Substitutions in an antibody against a helix-turn-helix protein

The target was a helix-turn-helix domain-containing protein from Eubacteriales.

Target sequence: MNKYTPPDFETIQKANAGDFAAMQKLLAHYNAYIMFFATHNGVVNYVYAEEIKARLMKAVLKFDIDR

Starting antibody Fv, with heavy (H:) and light (L:) chains each numbered sequentially: VH: QVQLVQSGAEVKKPGASVKVSCRASGYNSSDNKISWVRQAPGQGLEWMGWIAAHNGIPDYSQKLQGRVTMTTDTSTNTVYMELRTLQSDDTAVYYCARRRYFDKKNPESYGKIVWGQGTTVTVSS VL: DVVMTQSPLSLPVTLGQPASISCRSSQSLVYSDGSTSLNWFQQGPGQSPRRLIYKVSTRLSGVPDRFSGSGSGTDFTLKISRVEAEDVGVYYCMQSMNGRSTFGGGTKVEIK

In silico complex, binder last:
């Protein structure tokens, strides 16, 4: 099991603001989580993995950083 | 630093479309989430939507969903807002804008908004 | 879309006196963690809007402390403790829940 290590605020803020490199860094940080949900009976569904990534990207962009 | 430069004024007839550009320039001009806000003469501000410039992911206001399309050209650091089926009440100044993020070298800039100069669109018969 | 309703629409104020602007939302602006997404903007004559306050009560750098924001749930207030000539303009509240913003209709502050 992975240990939780939160991404730094600079990475989150930049990804929320639409910075490409920061978004890739954020996706890499959560890759193990993404692959966990995309795996069924030991087989990775890569189509579903890409769908989870797309949903995560939109969720990050929609997040209200100033709450 | 970062500036947002918009295309020039437009005069359109009802039923036409308009496409306004917004180009980011200056130091650290990496694309960001660019918002569009319009203001009719003597009226209040209206949020239209945003687009994430690097990946083209948009979100639109419910009111304008179906009439607005936002796109990006990463090679020129430019985003576009197209509004279709124009009517007279679409007459407004159209602004692009973006939010400043945390910058260790300029922490006082956090959360401030950088605005384009505005683009006047007039819809008249 | 969340509807934001401001009052009053026009607010003539004597120089040096307090001003109070109300903003109400059609639904709660409180997230499950208790945080709230409410902003205040100021637009002087012929100028671009300026963000004054976010997170209900947090002033942006450079915003004078005579501006204060308060409220919760659906009811929010912007106060100017002593109005100065430079405060003339239109004030807007704005919510940004779930990445979609809506502005209030505006309150015009003018010196009487």
């Amino acid at each position: 099991m992975n240990k939780y290590t939160p991404p730094d605020f600079e990475t989150i803020q930049k990804a929320n603001a639409g910075d490409f490199a920061a978004m890739q860094k954020l996706l890499a940080h959560y890759n193990a989580y993404i692959m966990f949900f995309a795996t069924h009976n030991g087989v990775v569904n890569y189509v579903y993995a890409e769908e989870i990534k797309a949903r995560l990207m939109k969720a990050v962009l929609k997040f209200d950083i100033d709450r | 630093q970062v500036q947002l430069v918009q295309s020039g004024a437009e005069v359109k007839k009802p039923g036409a479309s308009v496409k306004v550009s917004c180009r980011a320039s200056g130091y650290n001009s990496s694309d960001n989430k660019i918002s569009w806000v319009r203001q009719a003469p003597g009226q209040g501000l209206e949020w239209m939507g945003w687009i994430a410039a690097h990946n083209g992911i948009p979100d639109y206001s419910q009111k304008l969903q179906g009439r607005v399309t936002m796109t990006t050209d990463t090679s020129t650091n430019t985003v576009y807002m197209e509004l279709r089926t124009l009517q007279s009440d679409d007459t407004a100044v159209y602004y692009c804008a973006r939010r400043r993020y945390f910058d260790k070298k300029n922490p006082e800039s956090y959360g401030k908004i950088v605005w384009g100069q505005g683009t006047t669109v007039t819809v008249s018969s | 879309d969340v509807v934001m309703t401001q009052s009053p629409l026009s607010l003539p104020v004597t120089l040096g006196q307090p001003a109070s602007i109300s903003c109400r939302s059609s639904q709660s602006l409180v997230y499950s963690d208790g945080s709230t997404s409410l902003n205040w903007f100021q637009q002087g004559p012929g100028q671009s809007p300026r963000r004054l306050i976010y997170k209900v009560s947090t002033r942006l750098s450079g915003v004078p402390d005579r501006f204060s924001g308060s409220g919760s749930g659906t009811d929010f207030t912007l106060k100017i403790s002593r109005v100065e000539a430079e405060d003339v303009g239109v004030y807007y509240c704005m919510q940004s829940m779930n990445g979609r913003s809506t502005f209030g209709g505006g309150t015009k502050v003018e010196i009487k």

All structures and binding effects here were computed, and only experiments could confirm them.

The first trial made two substitutions in the starting antibody, L:K55W and L:N98R. In CDR-L2, L:K55 lay against the target's last residue, R67 (target residues carry no prefix), while L:N98 in CDR-L3 only grazed K62. Predicted binding was much weaker, and the start remained the working design. The variant could not be placed reliably on the target, so its contacts were unknown. Tryptophan may have been too bulky beside R67, or the arginine may have been repelled by K62.

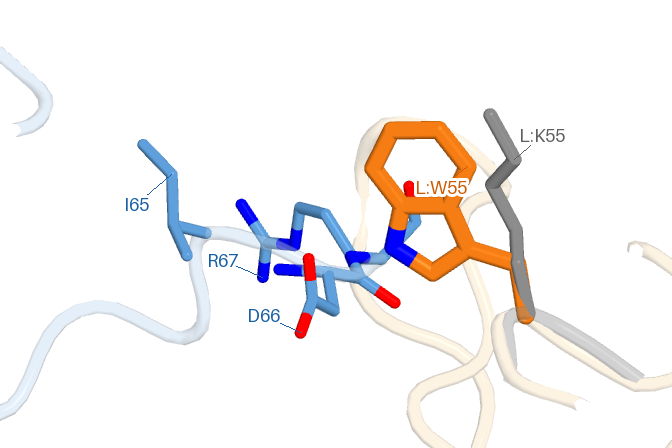
L:K55W laid onto the earlier pose near I65, D66 and R67, with the old side chain gray, the new one orange and the target blue. These views use one predicted model apiece and draw its polar contacts as dashes; the text goes by what most predictions agree on, which may be fewer bonds.

Trial 2 combined H:P58Q with L:Y54K. The backbone of H:P58 in CDR-H2 hydrogen-bonded to K58, and the framework residue L:Y54 rested against D66. The pair weakened predicted binding and was dropped. The lysine still touched D66 but formed no salt bridge, and the glutamine made no lasting contact. H:N55 gained contacts with G18 and M57, but H:K33 lost its bond to the N16 backbone, so the lost hydrogen bonds may have outweighed the gains.

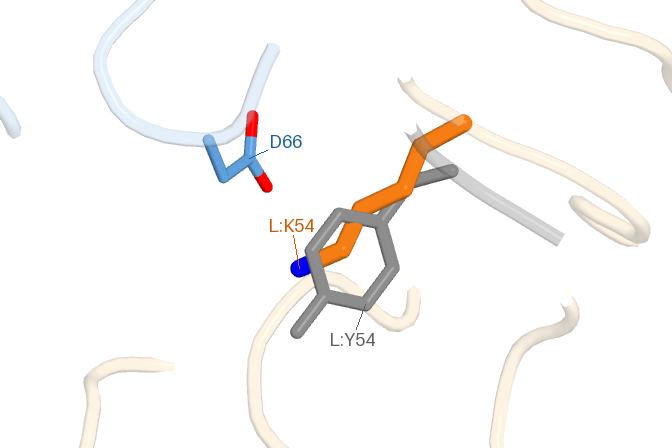
L:Y54K beside D66.

Trial 3 changed two residues that lay against R67, through L:S35D in CDR-L1 and L:K55S. Predicted binding became far weaker, and neither was kept. No dependable pose emerged, although an aspartate might have been expected to attract arginine. Both variants lacking L:K55 had fared badly, hinting that its long side chain was useful, but each also carried another change.

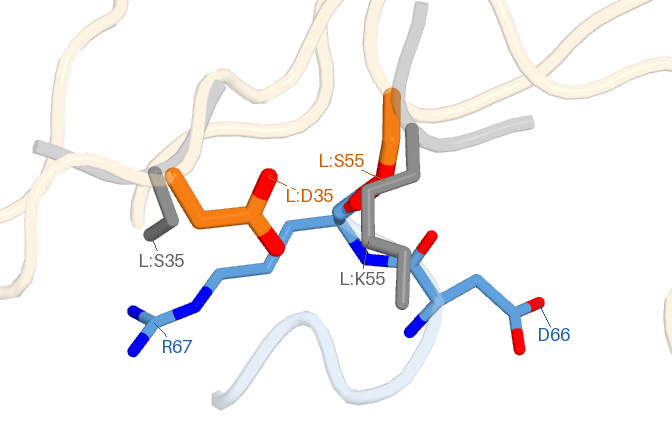
L:K55S and L:S35D near D66 and R67.

In trial 4 the substitutions were H:Y110K and L:Y31W. H:Y110 in CDR-H3 touched Q13 and hydrogen-bonded to D66, while L:Y31 in CDR-L1 lay against D64 and R67. The result was weaker predicted binding, leaving the working design unchanged. Tryptophan kept the tyrosine's contacts and reached F63, and L:D33 gained a salt bridge with R67, but the lysine had no persistent partner. Losing the hold on D66 was a plausible cost: a flexible positive side chain does not necessarily find a nearby carboxylate.

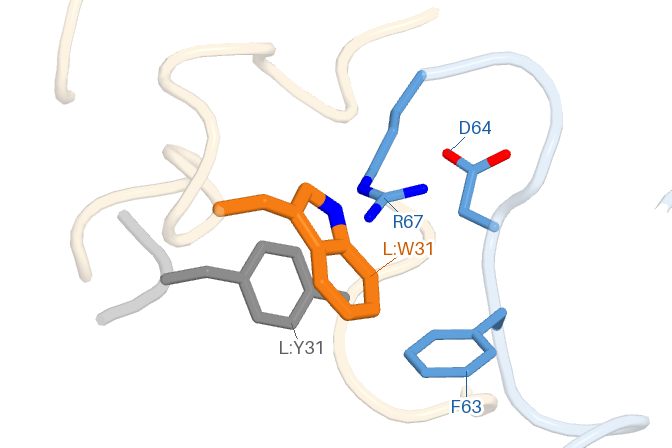
L:Y31W with F63, D64 and R67.

Trial 5 paired H:K33F with H:F102H. H:K33 in CDR-H1 hydrogen-bonded to the backbones of N16 and L61, and also touched A17 and bonded to it backbone to backbone. H:F102 in CDR-H3 used its backbone to bond to Q13. Predicted binding fell sharply, and the variant, which had no credible pose, was discarded. A lysine amino group can donate hydrogen bonds to several carbonyls, here linking two separate stretches of the target. Phenylalanine cannot, making it the likelier cause.

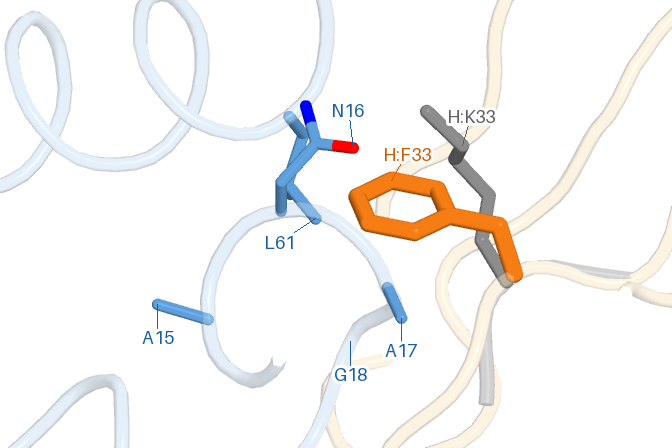
H:K33F laid onto the earlier pose among A15, N16, A17, G18 and L61.

Trial 6 introduced H:N32Q and H:F102Y. H:N32 in CDR-H1 brushed A17 and G18, and H:F102 had its backbone bond to Q13. Predicted binding was stronger, and this variant became the working design. Both new residues kept much the same contacts, and L:S37 came to rest against R67. These conservative changes preserved the local chemistry, but the contacts did not clearly explain the gain.

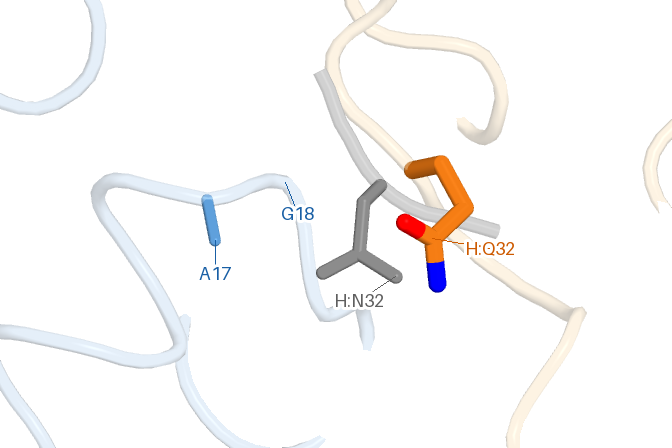
H:N32Q next to A17 and G18.

Next, trial 7 made H:H54F and H:Y101S. In the working design, H:H54 in CDR-H2 touched F20 and hydrogen-bonded to the G18 backbone, while H:Y101 in CDR-H3 lay across Q13, K14 and A17. Together they strengthened predicted binding, and both were carried forward. Phenylalanine gave up the hydrogen bond but fitted against G18, F20, M23 and M57. Serine touched only K14, H:Y102 reached E10, and H:R99 lost its salt bridge with D66. Covering a hydrophobic patch with a nonpolar ring probably helped, although the serine's share could not be separated.

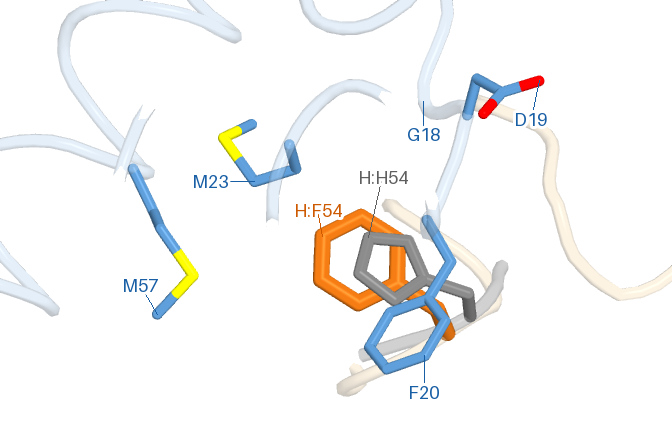
H:H54F with G18, D19, F20, M23 and M57.

Trial 8 tested H:K33M and L:S35W. H:K33 still bonded to the backbones of N16, A17 and L61, and L:S35 now both touched and hydrogen-bonded to R67. Much weaker binding was predicted, with no trustworthy pose, so the working design stood. Methionine resembles lysine in shape but, like phenylalanine, lacks its amino group, again suggesting that those hydrogen bonds mattered. Tryptophan may also have crowded R67.

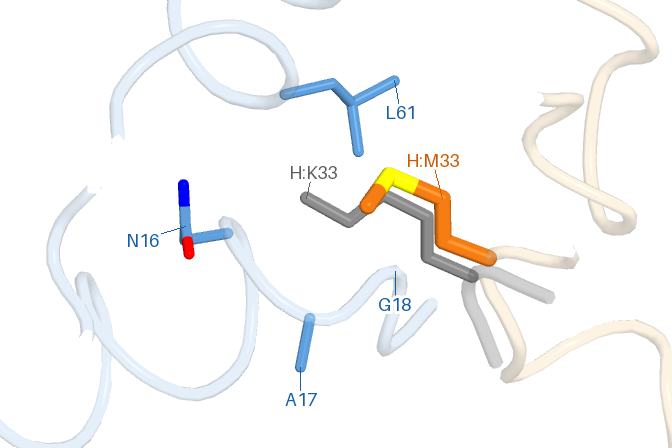
H:K33M near N16, A17, G18 and L61.

Trial 9 brought together H:D31E and L:Y31K. H:D31 in CDR-H1 touched F20 and the similarly charged D19, while L:Y31 lay against D64 and R67 and hydrogen-bonded to D64. Predicted binding was essentially unchanged, and the pair was not adopted. Glutamate remained close to D19 and lost contact with F20. Lysine formed salt bridges with D64 and D66 and bonded to the D64 backbone, but H:Y110 shifted its hydrogen bond from D66 to R67. The gains and losses may have cancelled.

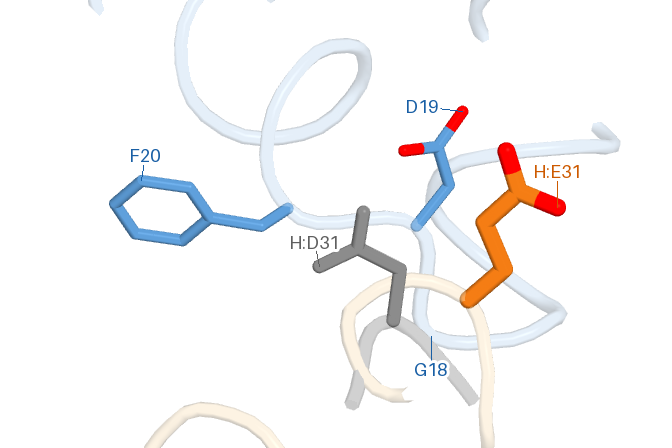
H:D31E beside G18, D19 and F20.

The substitutions in trial 10 were L:T36K and L:G99E. L:T36 in CDR-L1 skimmed D66 and R67, and L:G99 in CDR-L3 made a backbone-to-backbone hydrogen bond with K62. This variant had weaker predicted binding and was set aside. The lysine stayed marginal. Glutamate touched K62 but lost the backbone bond and brought negative charge near D64, which a new salt bridge from H:D59 to K62 apparently did not offset. Glycine may have allowed a close approach that larger residues hindered.

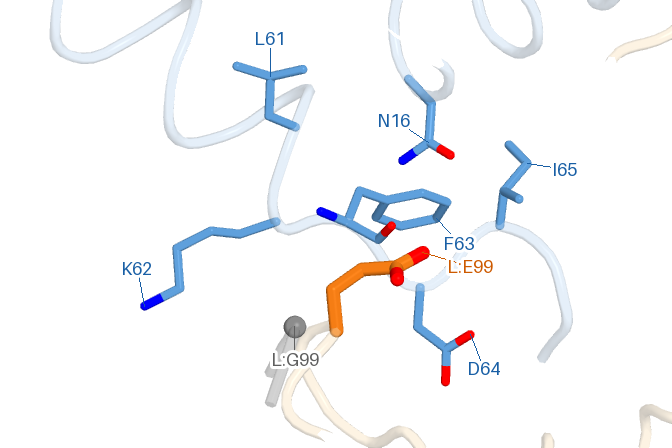
L:G99E among N16, L61, K62, F63, D64 and I65.

Trial 11 combined H:S101F with L:G99P. The serine touched K14, and the glycine held the K62 backbone. Predicted binding was far weaker, and neither change was retained. Phenylalanine regained the contacts with Q13, K14 and A17 that tyrosine had once made, whereas proline only grazed K62. Proline has no backbone NH and restricts loop shape. Since both replacements of L:G99 lost the same bond, that loss was a likely contributor.

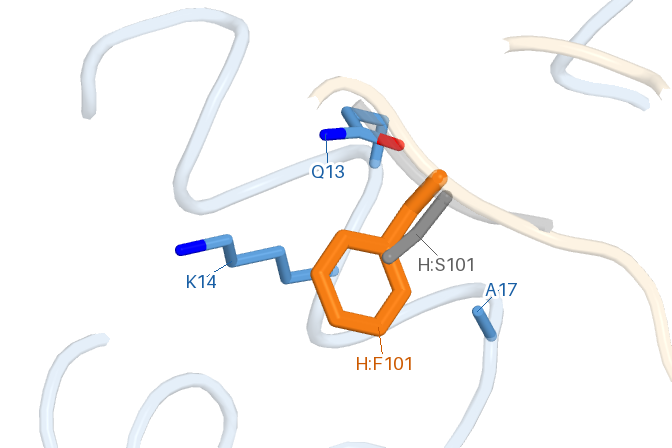
H:S101F with Q13, K14 and A17.

Trial 12 made H:A52L and H:D59S in CDR-H2. H:A52 sat against L61, and H:D59 lightly touched K58 and K62. Predicted binding weakened greatly, no reliable pose was found, and the working design was kept. The alanine may already have filled the space beside L61, leaving no room for leucine. Removing a negative charge near two target lysines could also have hurt.

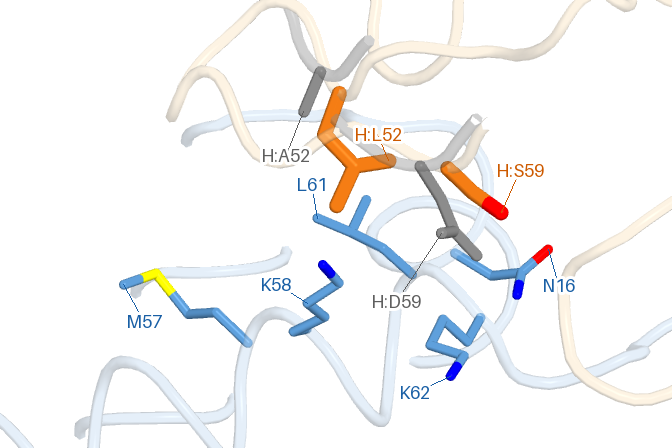
H:A52L and H:D59S laid onto the earlier pose near N16, M57, K58, L61 and K62.

Trial 13 returned to L:Y31W, now with L:S96H. The tyrosine contacted D64 and R67, with a hydrogen bond to D64, and L:S96 in CDR-L3 was just within reach of D64. The prediction was for weaker binding, so both were dropped. Histidine settled against D64, but tryptophan touched only R67. The missing hydrogen bond to D64 may have been the cost here.

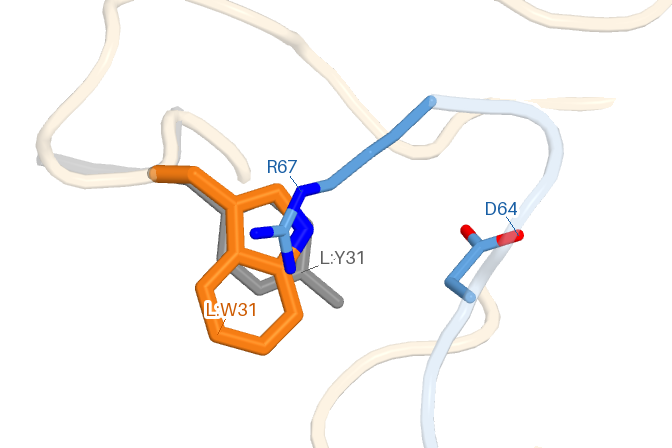
L:Y31W near D64 and R67.

In trial 14, H:R100G accompanied L:Y31E. H:R100 in CDR-H3 brushed Q13, and L:Y31 again spanned D64 and R67. Predicted binding was much weaker, and the variant was rejected. Glutamate formed a salt bridge with R67 but abandoned D64, as might be expected of two acids. Glycine made no stable contact, and the bonds around it changed: H:R99 traded N16 for D66, H:Y102 lost its bond to Q13, and H:Y110 exchanged D66 for the Q13 backbone. Glycine may therefore have unsettled the loop, even though the arginine had made little contact itself.

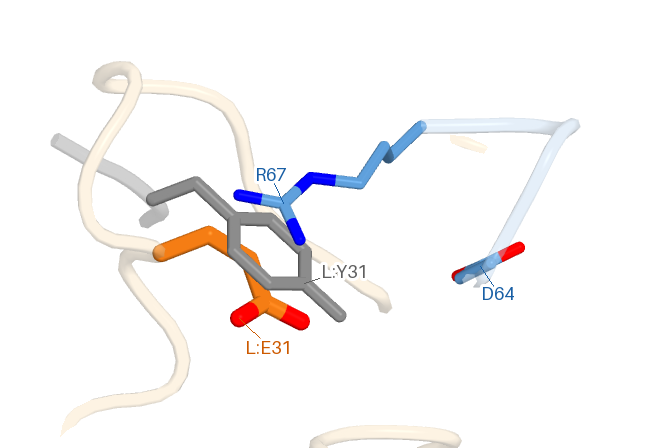
L:Y31E near D64 and R67.

Trial 15 made H:P58V and H:K105D. H:P58 bonded through its backbone to K58, and H:K105 in CDR-H3 had no regular target partner. Stronger binding was predicted, and this became the working design. Valine kept the backbone bond that glutamine had lost, and the aspartate made no lasting contact. Elsewhere, H:S29 gained a backbone bond with F20 and H:R99 touched A17. The benefit seemed indirect, perhaps through loop shape or charge, and could not be assigned to either change.

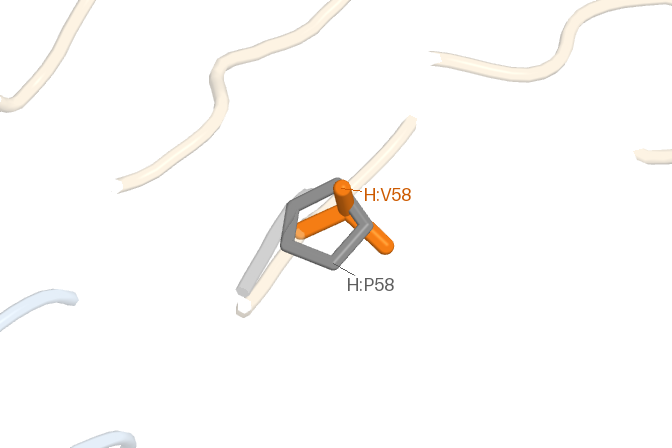
H:P58V, with no target residue close enough to be drawn.

Trial 16 combined H:V58I and H:D59P. The valine's backbone bonded to K58, and the aspartate grazed K62. Predicted binding became much weaker, with no convincing pose, and the pair was discarded. Isoleucine is a modest step from valine, so the proline was more suspect: it could have distorted the backbone beside the K58 bond, and it removed a charge near K62.

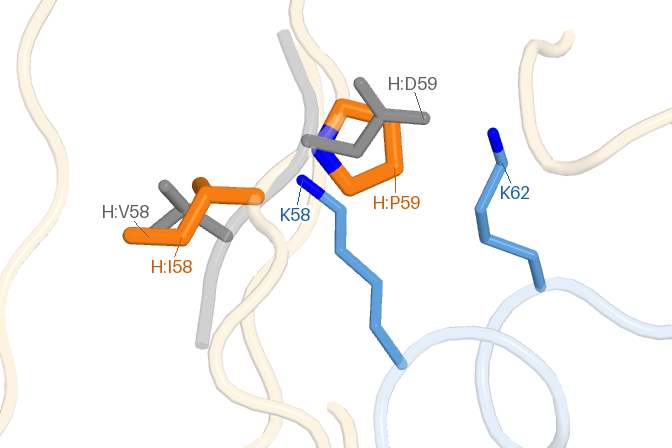
H:V58I and H:D59P laid onto the earlier pose near K58 and K62.

The best design overall came from trial 15. It carried H:N32Q, H:H54F, H:P58V, H:Y101S, H:F102Y and H:K105D, with the light chain unchanged. Its interface was modelled with confidence, and its predicted binding was much stronger than that of the start.

Final sequence: VH: QVQLVQSGAEVKKPGASVKVSCRASGYNSSDQKISWVRQAPGQGLEWMGWIAAFNGIVDYSQKLQGRVTMTTDTSTNTVYMELRTLQSDDTAVYYCARRRSYDKDNPESYGKIVWGQGTTVTVSS VL: DVVMTQSPLSLPVTLGQPASISCRSSQSLVYSDGSTSLNWFQQGPGQSPRRLIYKVSTRLSGVPDRFSGSGSGTDFTLKISRVEAEDVGVYYCMQSMNGRSTFGGGTKVEIK

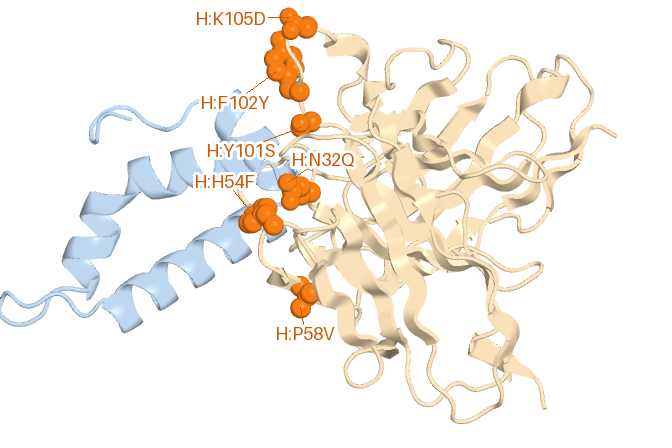
The final complex, with the target pale blue, the binder pale orange and side chains that differ from the start shown as orange spheres.

Although paired substitutions left individual effects uncertain, the predictions favored a binder that satisfied the target's exposed backbone and covered its hydrophobic patch. That meant lysine at H:33 to bridge N16 and L61, glycine at L:99 against K62, and preserved backbone bonds from H:58 to K58 and H:102 to Q13. It also meant phenylalanine at H:54 against F20 and M23, and a small residue at H:52 beside L61, where H:W50 and H:I57 also made contact. Serine sufficed at H:101.

At the target's charged tail, the predictions favored tyrosines at L:31 and H:110 to hydrogen-bond to D64 and D66, the L:R51 salt bridge with D66, and L:S35 and L:K55 alongside R67. They argued against nonpolar residues at H:33, tryptophan around R67, acids near D64, proline at L:99 or H:59, and glycine at H:100. Added salt bridges did not bring stronger predicted binding when existing hydrogen bonds were lost along the way.